Designing a minibinder for an ImmA/IrrE family metallo-endopeptidase

The target is an ImmA/IrrE family metallo-endopeptidase, or possibly one domain of it: MNVKTLVETYKTANPFTLADNLGIEYHYVDFPDKLKGRIVVDDEEPIILLNESIKETPMKYFVMGHELKHALDHSDLLGYYSLCYGGKGKLEREANDFAEELMYYFQKEIA

The starting binder has 69 residues: NSFKGFDPEVYEKVKEFIREELKKNGYVRVDDLMDFMFKNGVTSARDIIKYLKNFKAIVEEIEEEERLQ

Co-folded model of the target and the binder:
Amino acid sequence: MNVKTLVETYKTANPFTLADNLGIEYHYVDFPDKLKGRIVVDDEEPIILLNESIKETPMKYFVMGHELKHALDHSDLLGYYSLCYGGKGKLEREANDFAEELMYYFQKEIA
Amino acid sequence: NSFKGFDPEVYEKVKEFIREELKKNGYVRVDDLMDFMFKNGVTSARDIIKYLKNFKAIVEEIEEEERLQ
């Protein structure tokens, strides 16, 4: 589902509200390294993990948008984790592009 | 009986893994920690999340133990 359709369907670009509407669980955790976000899969259901370190920063919105793309379209990734935020490869570019576009709508929403 | 809400045997294995990684590398990679947990029977995302939420507390226990020995 593309960003425009998602925003129109749920009437928000807030990635946390979108995750709630989509039934996608998320948690803040203490990552042992500087990783900002990751997905894990439980019984074929993606769960988004966010580093506690970004919770009080506006960066959480971009990171959540990035992980939301992985949860929606990349949840068939192996095991307990997704590709790193800002990383390499086609899937990371897709997640960054999704997050950038989502933040474009979100910034207009909160302005 | 769960220890701090964890399986005590598994908790000690995870804590020892963290101790060894900190000793060897000075840091712990999240992917290595998650892989270790999975291989040692922590296979539900909920249980993995619980350990990650407590990572700092576990490190503090390790540091206190190293200081007191």

The site consists of target strands and loops. Helix 2 of the binder meets the target loop from Phe31 to Leu35, along with Arg38, Tyr80 and Tyr81. Helix 3 lies across the target's His27, Val29, Val40, Ile47 and Leu49, a largely nonpolar surface bordered by the acidic Glu25, Asp30 and Asp42.

Every structure and outcome here is computed, and none rests on a binding measurement. Each mutant is made from, and compared with, the best design so far, called the reference.

1. What does V30T/L33Y/K56V do, given that binder Val30 nestles against target Phe31, Pro32, Asp33 and Leu35, while binder Leu33 grazes target Pro32 and binder Lys56 rests on target Asp30? Predicted affinity is lower, and the binder cannot be placed reliably. A polar threonine may suit the hydrophobic loop poorly, but any of the edits could be responsible.

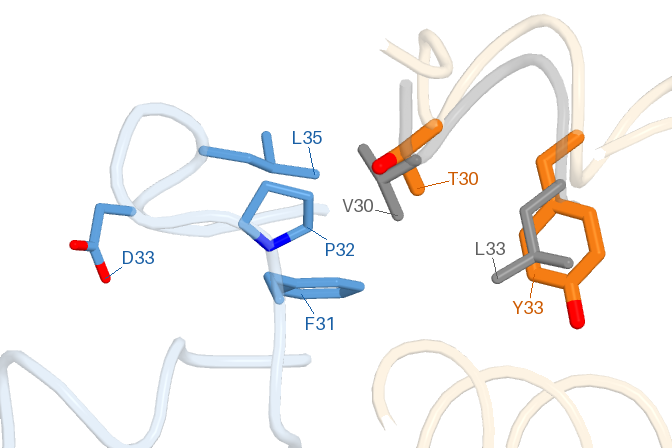
V30T and L33Y beside target Phe31, Pro32, Asp33 and Leu35, with old side chains gray, new ones orange and target residues blue. Dashes in these pictures mark polar contacts in a single prediction; a bond that most other predictions lack is treated as absent in the text.

2. Binder Phe38 lies against target Tyr80, and binder Ser44 just reaches target Asp42. How does F38V/S44Y fare? Predicted affinity is about the same, so the reference stays. The valine only brushes target Tyr81, and the tyrosine hardly meets Asp42, which suggests that the ring at binder position 38 is dispensable.

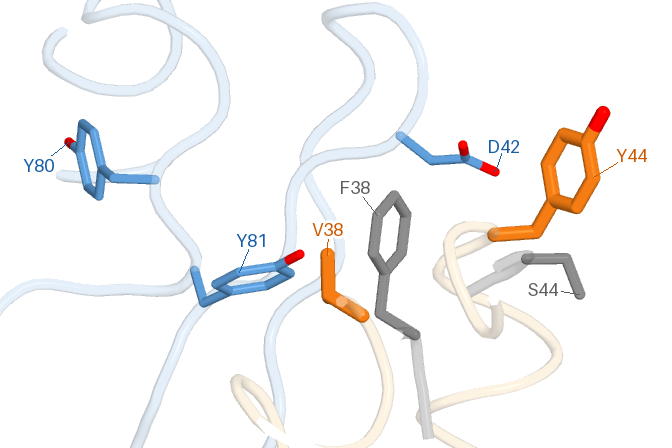
F38V/S44Y with target Asp42, Tyr80 and Tyr81.

3. What follows from R29W/V30R/K53W, where binder Arg29 skims target Pro32 and Asp33, binder Val30 sits against that same loop, and binder Lys53 contacts target Val29 and hydrogen-bonds to His27? The modelled interface deteriorates, leaving no dependable binding geometry. Arginine is plausibly too large for the valine's place, though the tryptophans may also cost something.

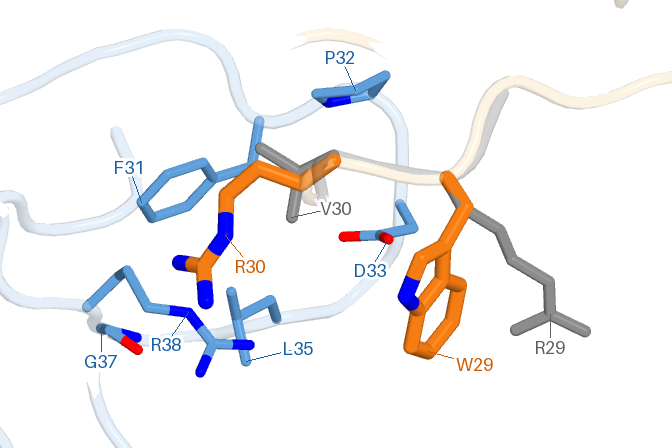
V30R and R29W, overlaid on the earlier design's pose, near target Phe31, Pro32, Asp33 and Leu35.

4. Binder Leu52 presses on target Val29 and shares a backbone hydrogen bond with target Asp30. What happens with L52N alone? The mutant is less likely to bind, by the model, and its position is uncertain. Asparagine could offer the same backbone bond, so the likely loss is the hydrophobic contact with Val29.

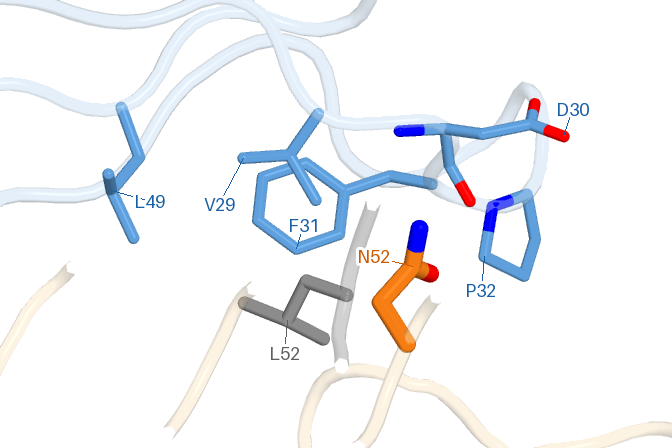
L52N with target Val29, Asp30, Phe31 and Leu49.

5. How does D31G compare, when binder Asp31 forms a salt bridge with target Arg38? Predicted affinity is essentially unchanged, and the edit is not kept. Glycine scarcely reaches Arg38, but binder Met34 now leans on that arginine, and binder Thr43 gains a backbone hydrogen bond to target Tyr80. These may offset the lost bridge, or the bridge may be worth little.

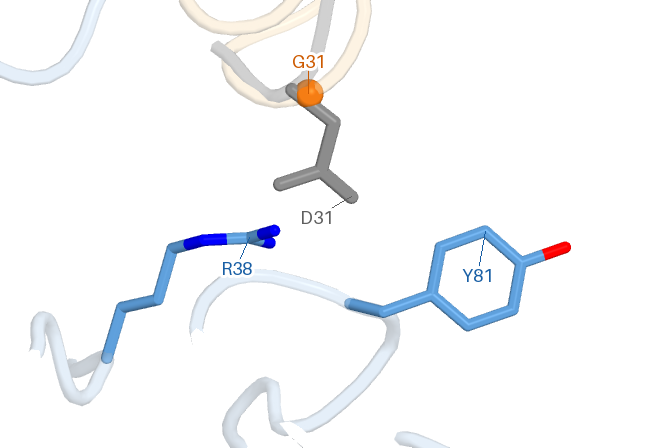
D31G with target Arg38 and Tyr81.

6. Binder Met34 touches target Tyr81, binder Ile49 covers target His27, Ile47 and Leu49, and binder Lys53 bonds to His27. What comes of M34L/I49F/K53S? Predicted affinity is lower, with no trustworthy arrangement to inspect. Phenylalanine may crowd the strands, and serine may be too short to replace the lysine.

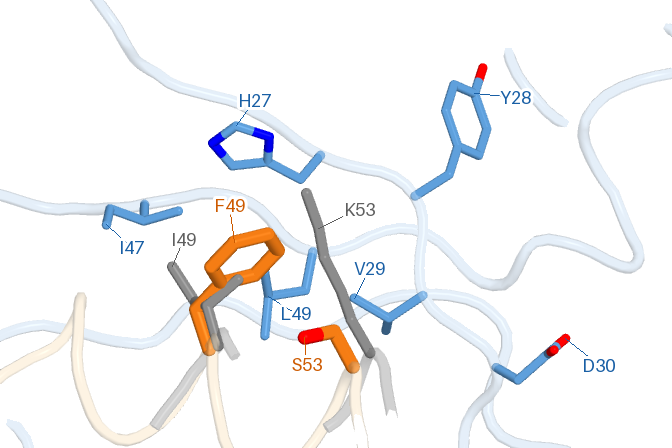
I49F and K53S with target His27, Val29, Ile47 and Leu49.

7. What of L33I/K53Y/F55H, which changes binder Leu33 and Phe55, both beside target Pro32, and binder Lys53 on target His27 and Val29? By the model, this mutant is less likely to bind, and it finds no convincing placement. Histidine may be too polar a partner for the proline, but its effect is not isolated.

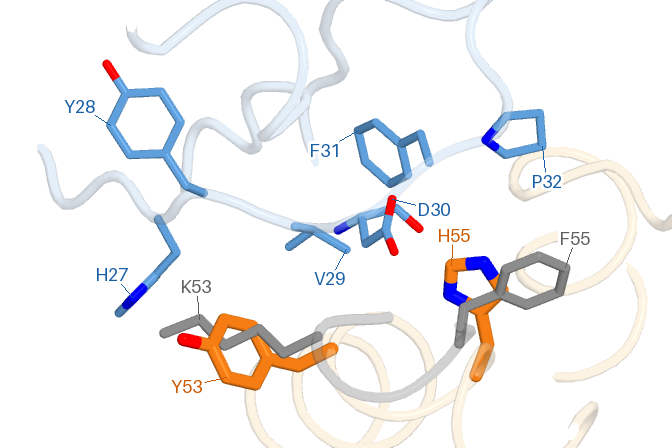
K53Y and F55H with target His27, Val29 and Pro32.

8. D31S/L52M/K53N replaces the binder residues that pair with target Arg38, cover target Val29 and bond to target His27. How does the interface respond? It deteriorates in the model, and the new contacts cannot be read reliably. Since losing binder Asp31 is tolerated in mutant 5, the edits at 52 and 53 are the likelier causes.

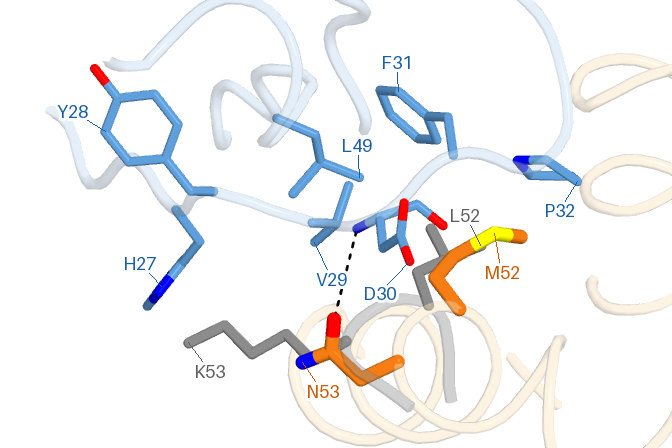
L52M and K53N with target His27, Val29 and Asp30.

9. Binder Arg29 and Leu33 lie at the fringe of target Pro32, while binder Met34 rests on target Tyr81. Does R29H/L33I/M34L matter? Predicted affinity is lower, and no clear binding mode emerges. M34L also appears in mutant 6, hinting that branched leucine cannot match methionine's reach, although it is never tested alone.

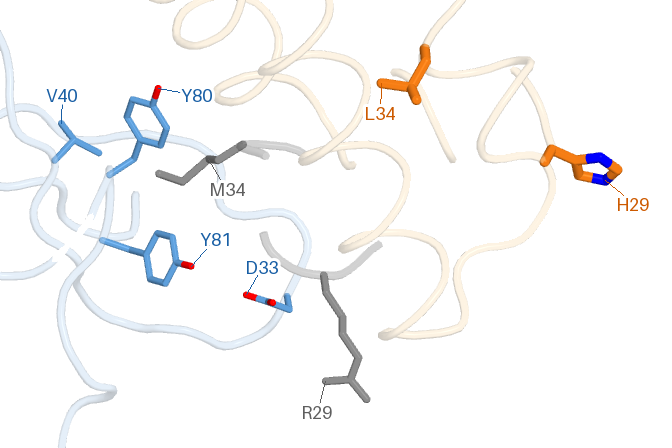
M34L and R29H, overlaid on the earlier design's pose, near target Asp33, Val40, Tyr80 and Tyr81.

10. What is the effect of F38P/S44V/K56E, at binder positions that respectively contact target Tyr80, graze Asp42 and lie on Asp30? The modelled interface deteriorates, and the binder's location becomes doubtful. Proline probably disturbs helix 2, and the glutamate may be repelled by target Asp30.

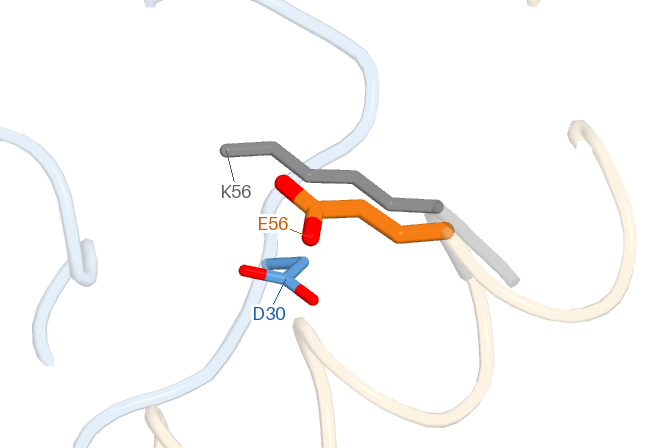
K56E, overlaid on the earlier design's pose, near target Asp30.

11. What does F38M do by itself, replacing the binder ring that lies on target Tyr80? Predicted affinity is higher, and this mutant becomes the reference. Binder Met38 has no consistent target contact at this stage, so the contacts do not explain the gain.

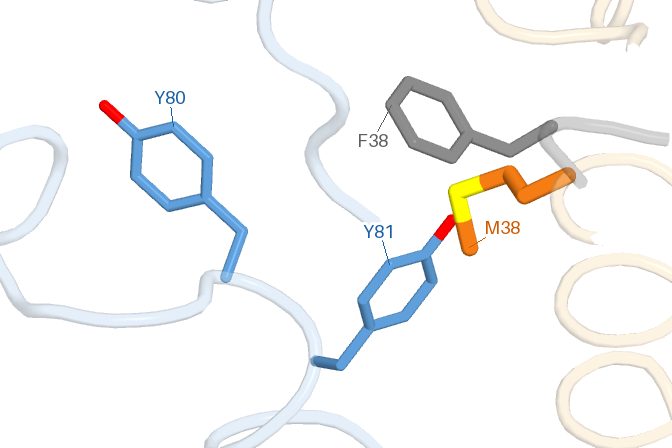
F38M with target Tyr80 and Tyr81.

12. Binder Val30 sits against target Phe31, Pro32, Asp33 and Leu35, and binder Phe55 also meets Pro32. Where does V30A/F55Y lead? The modelled interface improves greatly, and both edits are carried forward. Binder Ala30 keeps the backbone hydrogen bond to target Asp33 and still touches Phe31, Pro32 and Leu35, while the tyrosine stays on Pro32. Binder Leu33 now settles on Pro32, and binder Leu52 on Phe31. The smaller alanine may let the loop seat more closely, though the tyrosine could share the credit.

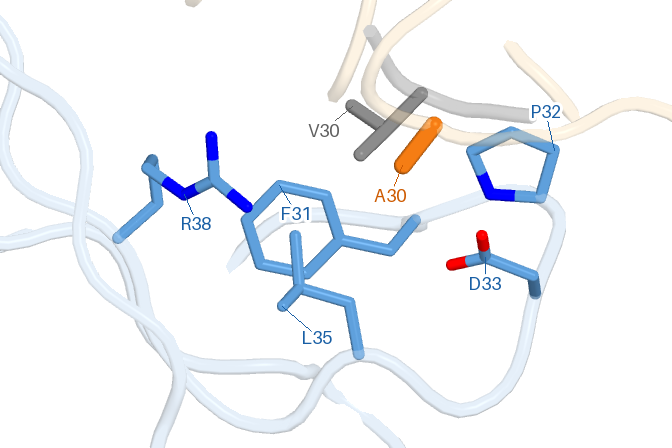
V30A with target Phe31, Pro32, Asp33 and Leu35.

13. How does R29K/D31N/A45E perform, where binder Arg29 skims target Pro32 and Asp33, binder Asp31 pairs with target Arg38, and binder Ala45 abuts target Val40 and Asp42? Predicted affinity is much lower. The lysine remains marginal, the asparagine hydrogen-bonds to Arg38, and binder Met34 gains contact with that arginine. Binder Glu45 lies against target Val40, Val41 and Asp42, and this meeting of like charges is the most plausible culprit.

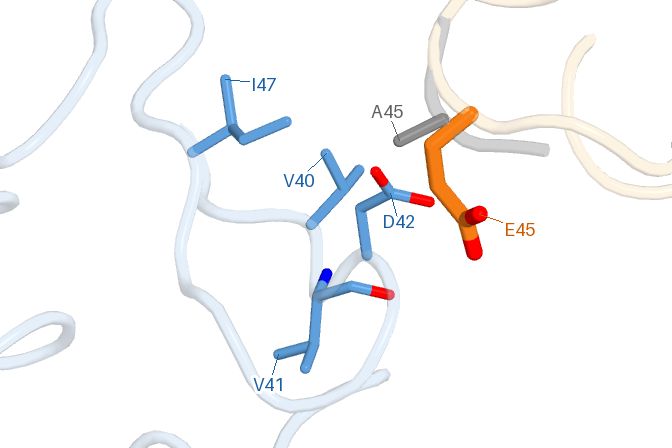
A45E with target Val40, Val41, Asp42 and Ile47.

14. In the reference, binder Asp35 hydrogen-bonds to target Tyr81, and binder Ser44 has no regular partner. What changes with D35E/S44T? The mutant is about as likely to bind, by the model, and the reference stands. The glutamate loses the bond and the threonine only brushes target Asp42, so that bond seems to contribute little.

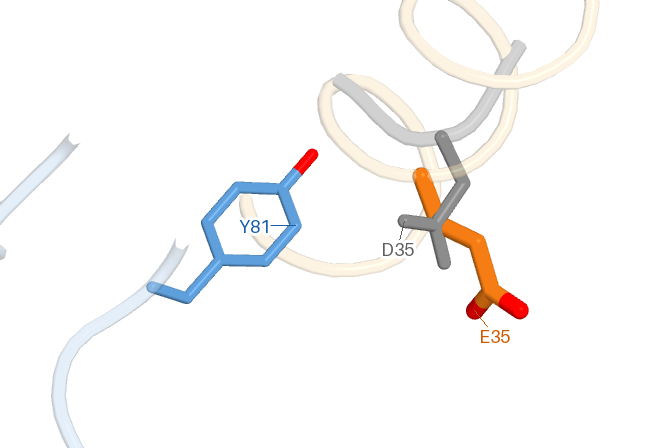
D35E with target Tyr81.

15. Binder Ala30 fits against target Phe31, Pro32 and Leu35, binder Arg46 forms salt bridges with target Glu25 and Asp42, and binder Lys53 bonds to target His27. What results from A30D/R46Y/K53I? The modelled interface deteriorates sharply, with no credible docked arrangement. A charge against the hydrophobic loop is probably costly, and neither tyrosine nor isoleucine can supply the positive charge it replaces.

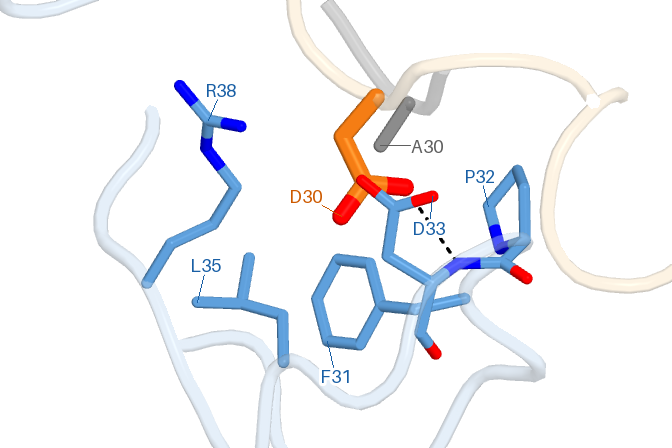
A30D with target Phe31, Pro32, Asp33 and Leu35.

16. Binder Thr43, Ile48 and Leu68 make no persistent target contact in the reference. What does T43K/I48L/L68S bring? Predicted affinity is higher, making this the new reference. Binder Leu48 now rests on target Val40, binder Lys43 grazes target Tyr81, and binder Ser68 has no steady partner. Contacts lapse between binder Ile49 and target Ile47, and between binder Leu52 and target Phe31. Leucine's fit on Val40 may outweigh these losses, but no mutant tests it alone.

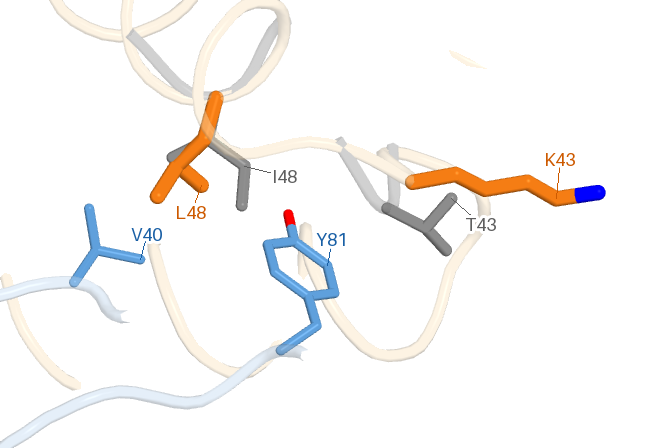
I48L and T43K with target Val40 and Tyr81.

17. How does D35L/K43T turn out, when binder Asp35 and Lys43 only lightly touch target Tyr85 and Tyr81, respectively? It is less likely to bind, by the model, and is not kept. The new leucine just reaches target Leu83, and the threonine has no stable contact. Binder Arg46 regains its bridge to target Asp42, and binder Ile49 its contact with target Ile47. However, binder Ala45 loses a backbone hydrogen bond to Asp42 and binder Leu48 leaves target Val40, suggesting an unfavorable shift of helix 3.

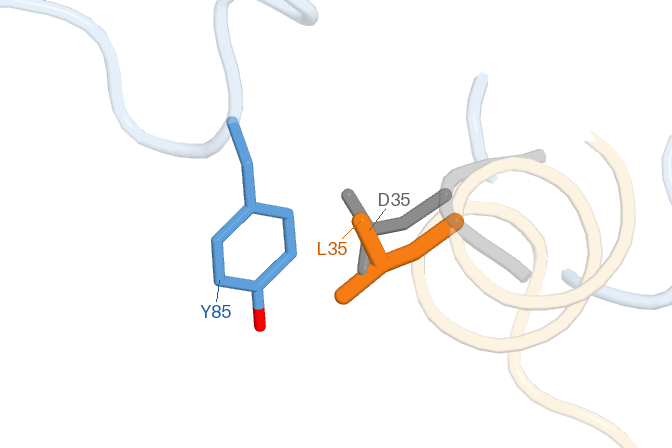
D35L with target Tyr85.

The best design is mutant 16, which carries V30A/F38M/T43K/I48L/F55Y/L68S and has a confidently modelled interface and much higher predicted affinity than the start: NSFKGFDPEVYEKVKEFIREELKKNGYVRADDLMDFMMKNGVKSARDLIKYLKNYKAIVEEIEEEERSQ

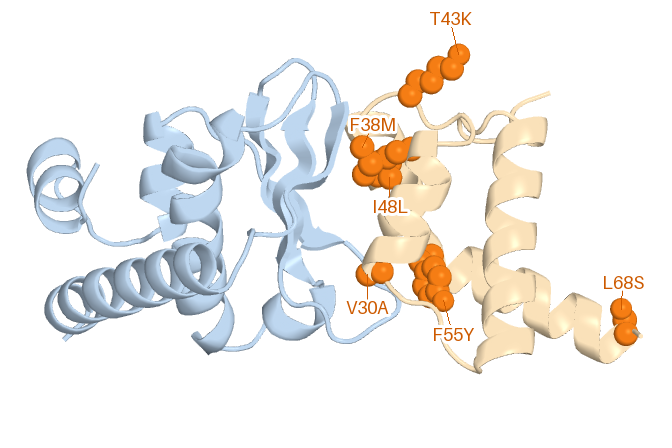
The final complex, with the target pale blue, the binder pale orange and side chains that differ from the start as orange spheres.

The predictions favor a binder that closely surrounds target Phe31 and Pro32, with a small nonpolar residue at binder position 30, leucine at 33 and an aromatic ring at 55. Alanine at 30 with tyrosine at 55 is the best pairing tried. Along the strands they favor aliphatic side chains: binder Leu48 on target Val40, binder Ile49 on target His27 and Leu49, and, with the most direct evidence, binder Leu52 on target Val29. Flexible methionines suit binder positions 34 and 38. In the final model the former touches target Phe31, Arg38 and Leu83, and the latter Tyr81, Ser82 and Leu83.

Backbone hydrogen bonds to target Asp30, Asp33, Asp42 and Tyr81 complete the modelled interface, whereas the side-chain bonds of binder Asp31 and Asp35 appear expendable. The predictions disfavor a polar residue at binder position 52. On weaker evidence from combined edits, they also argue against bulk or polarity at 30, proline in helix 2, acids at 45 or 56 beside the target's aspartates, and replacing binder Arg46 or Lys53.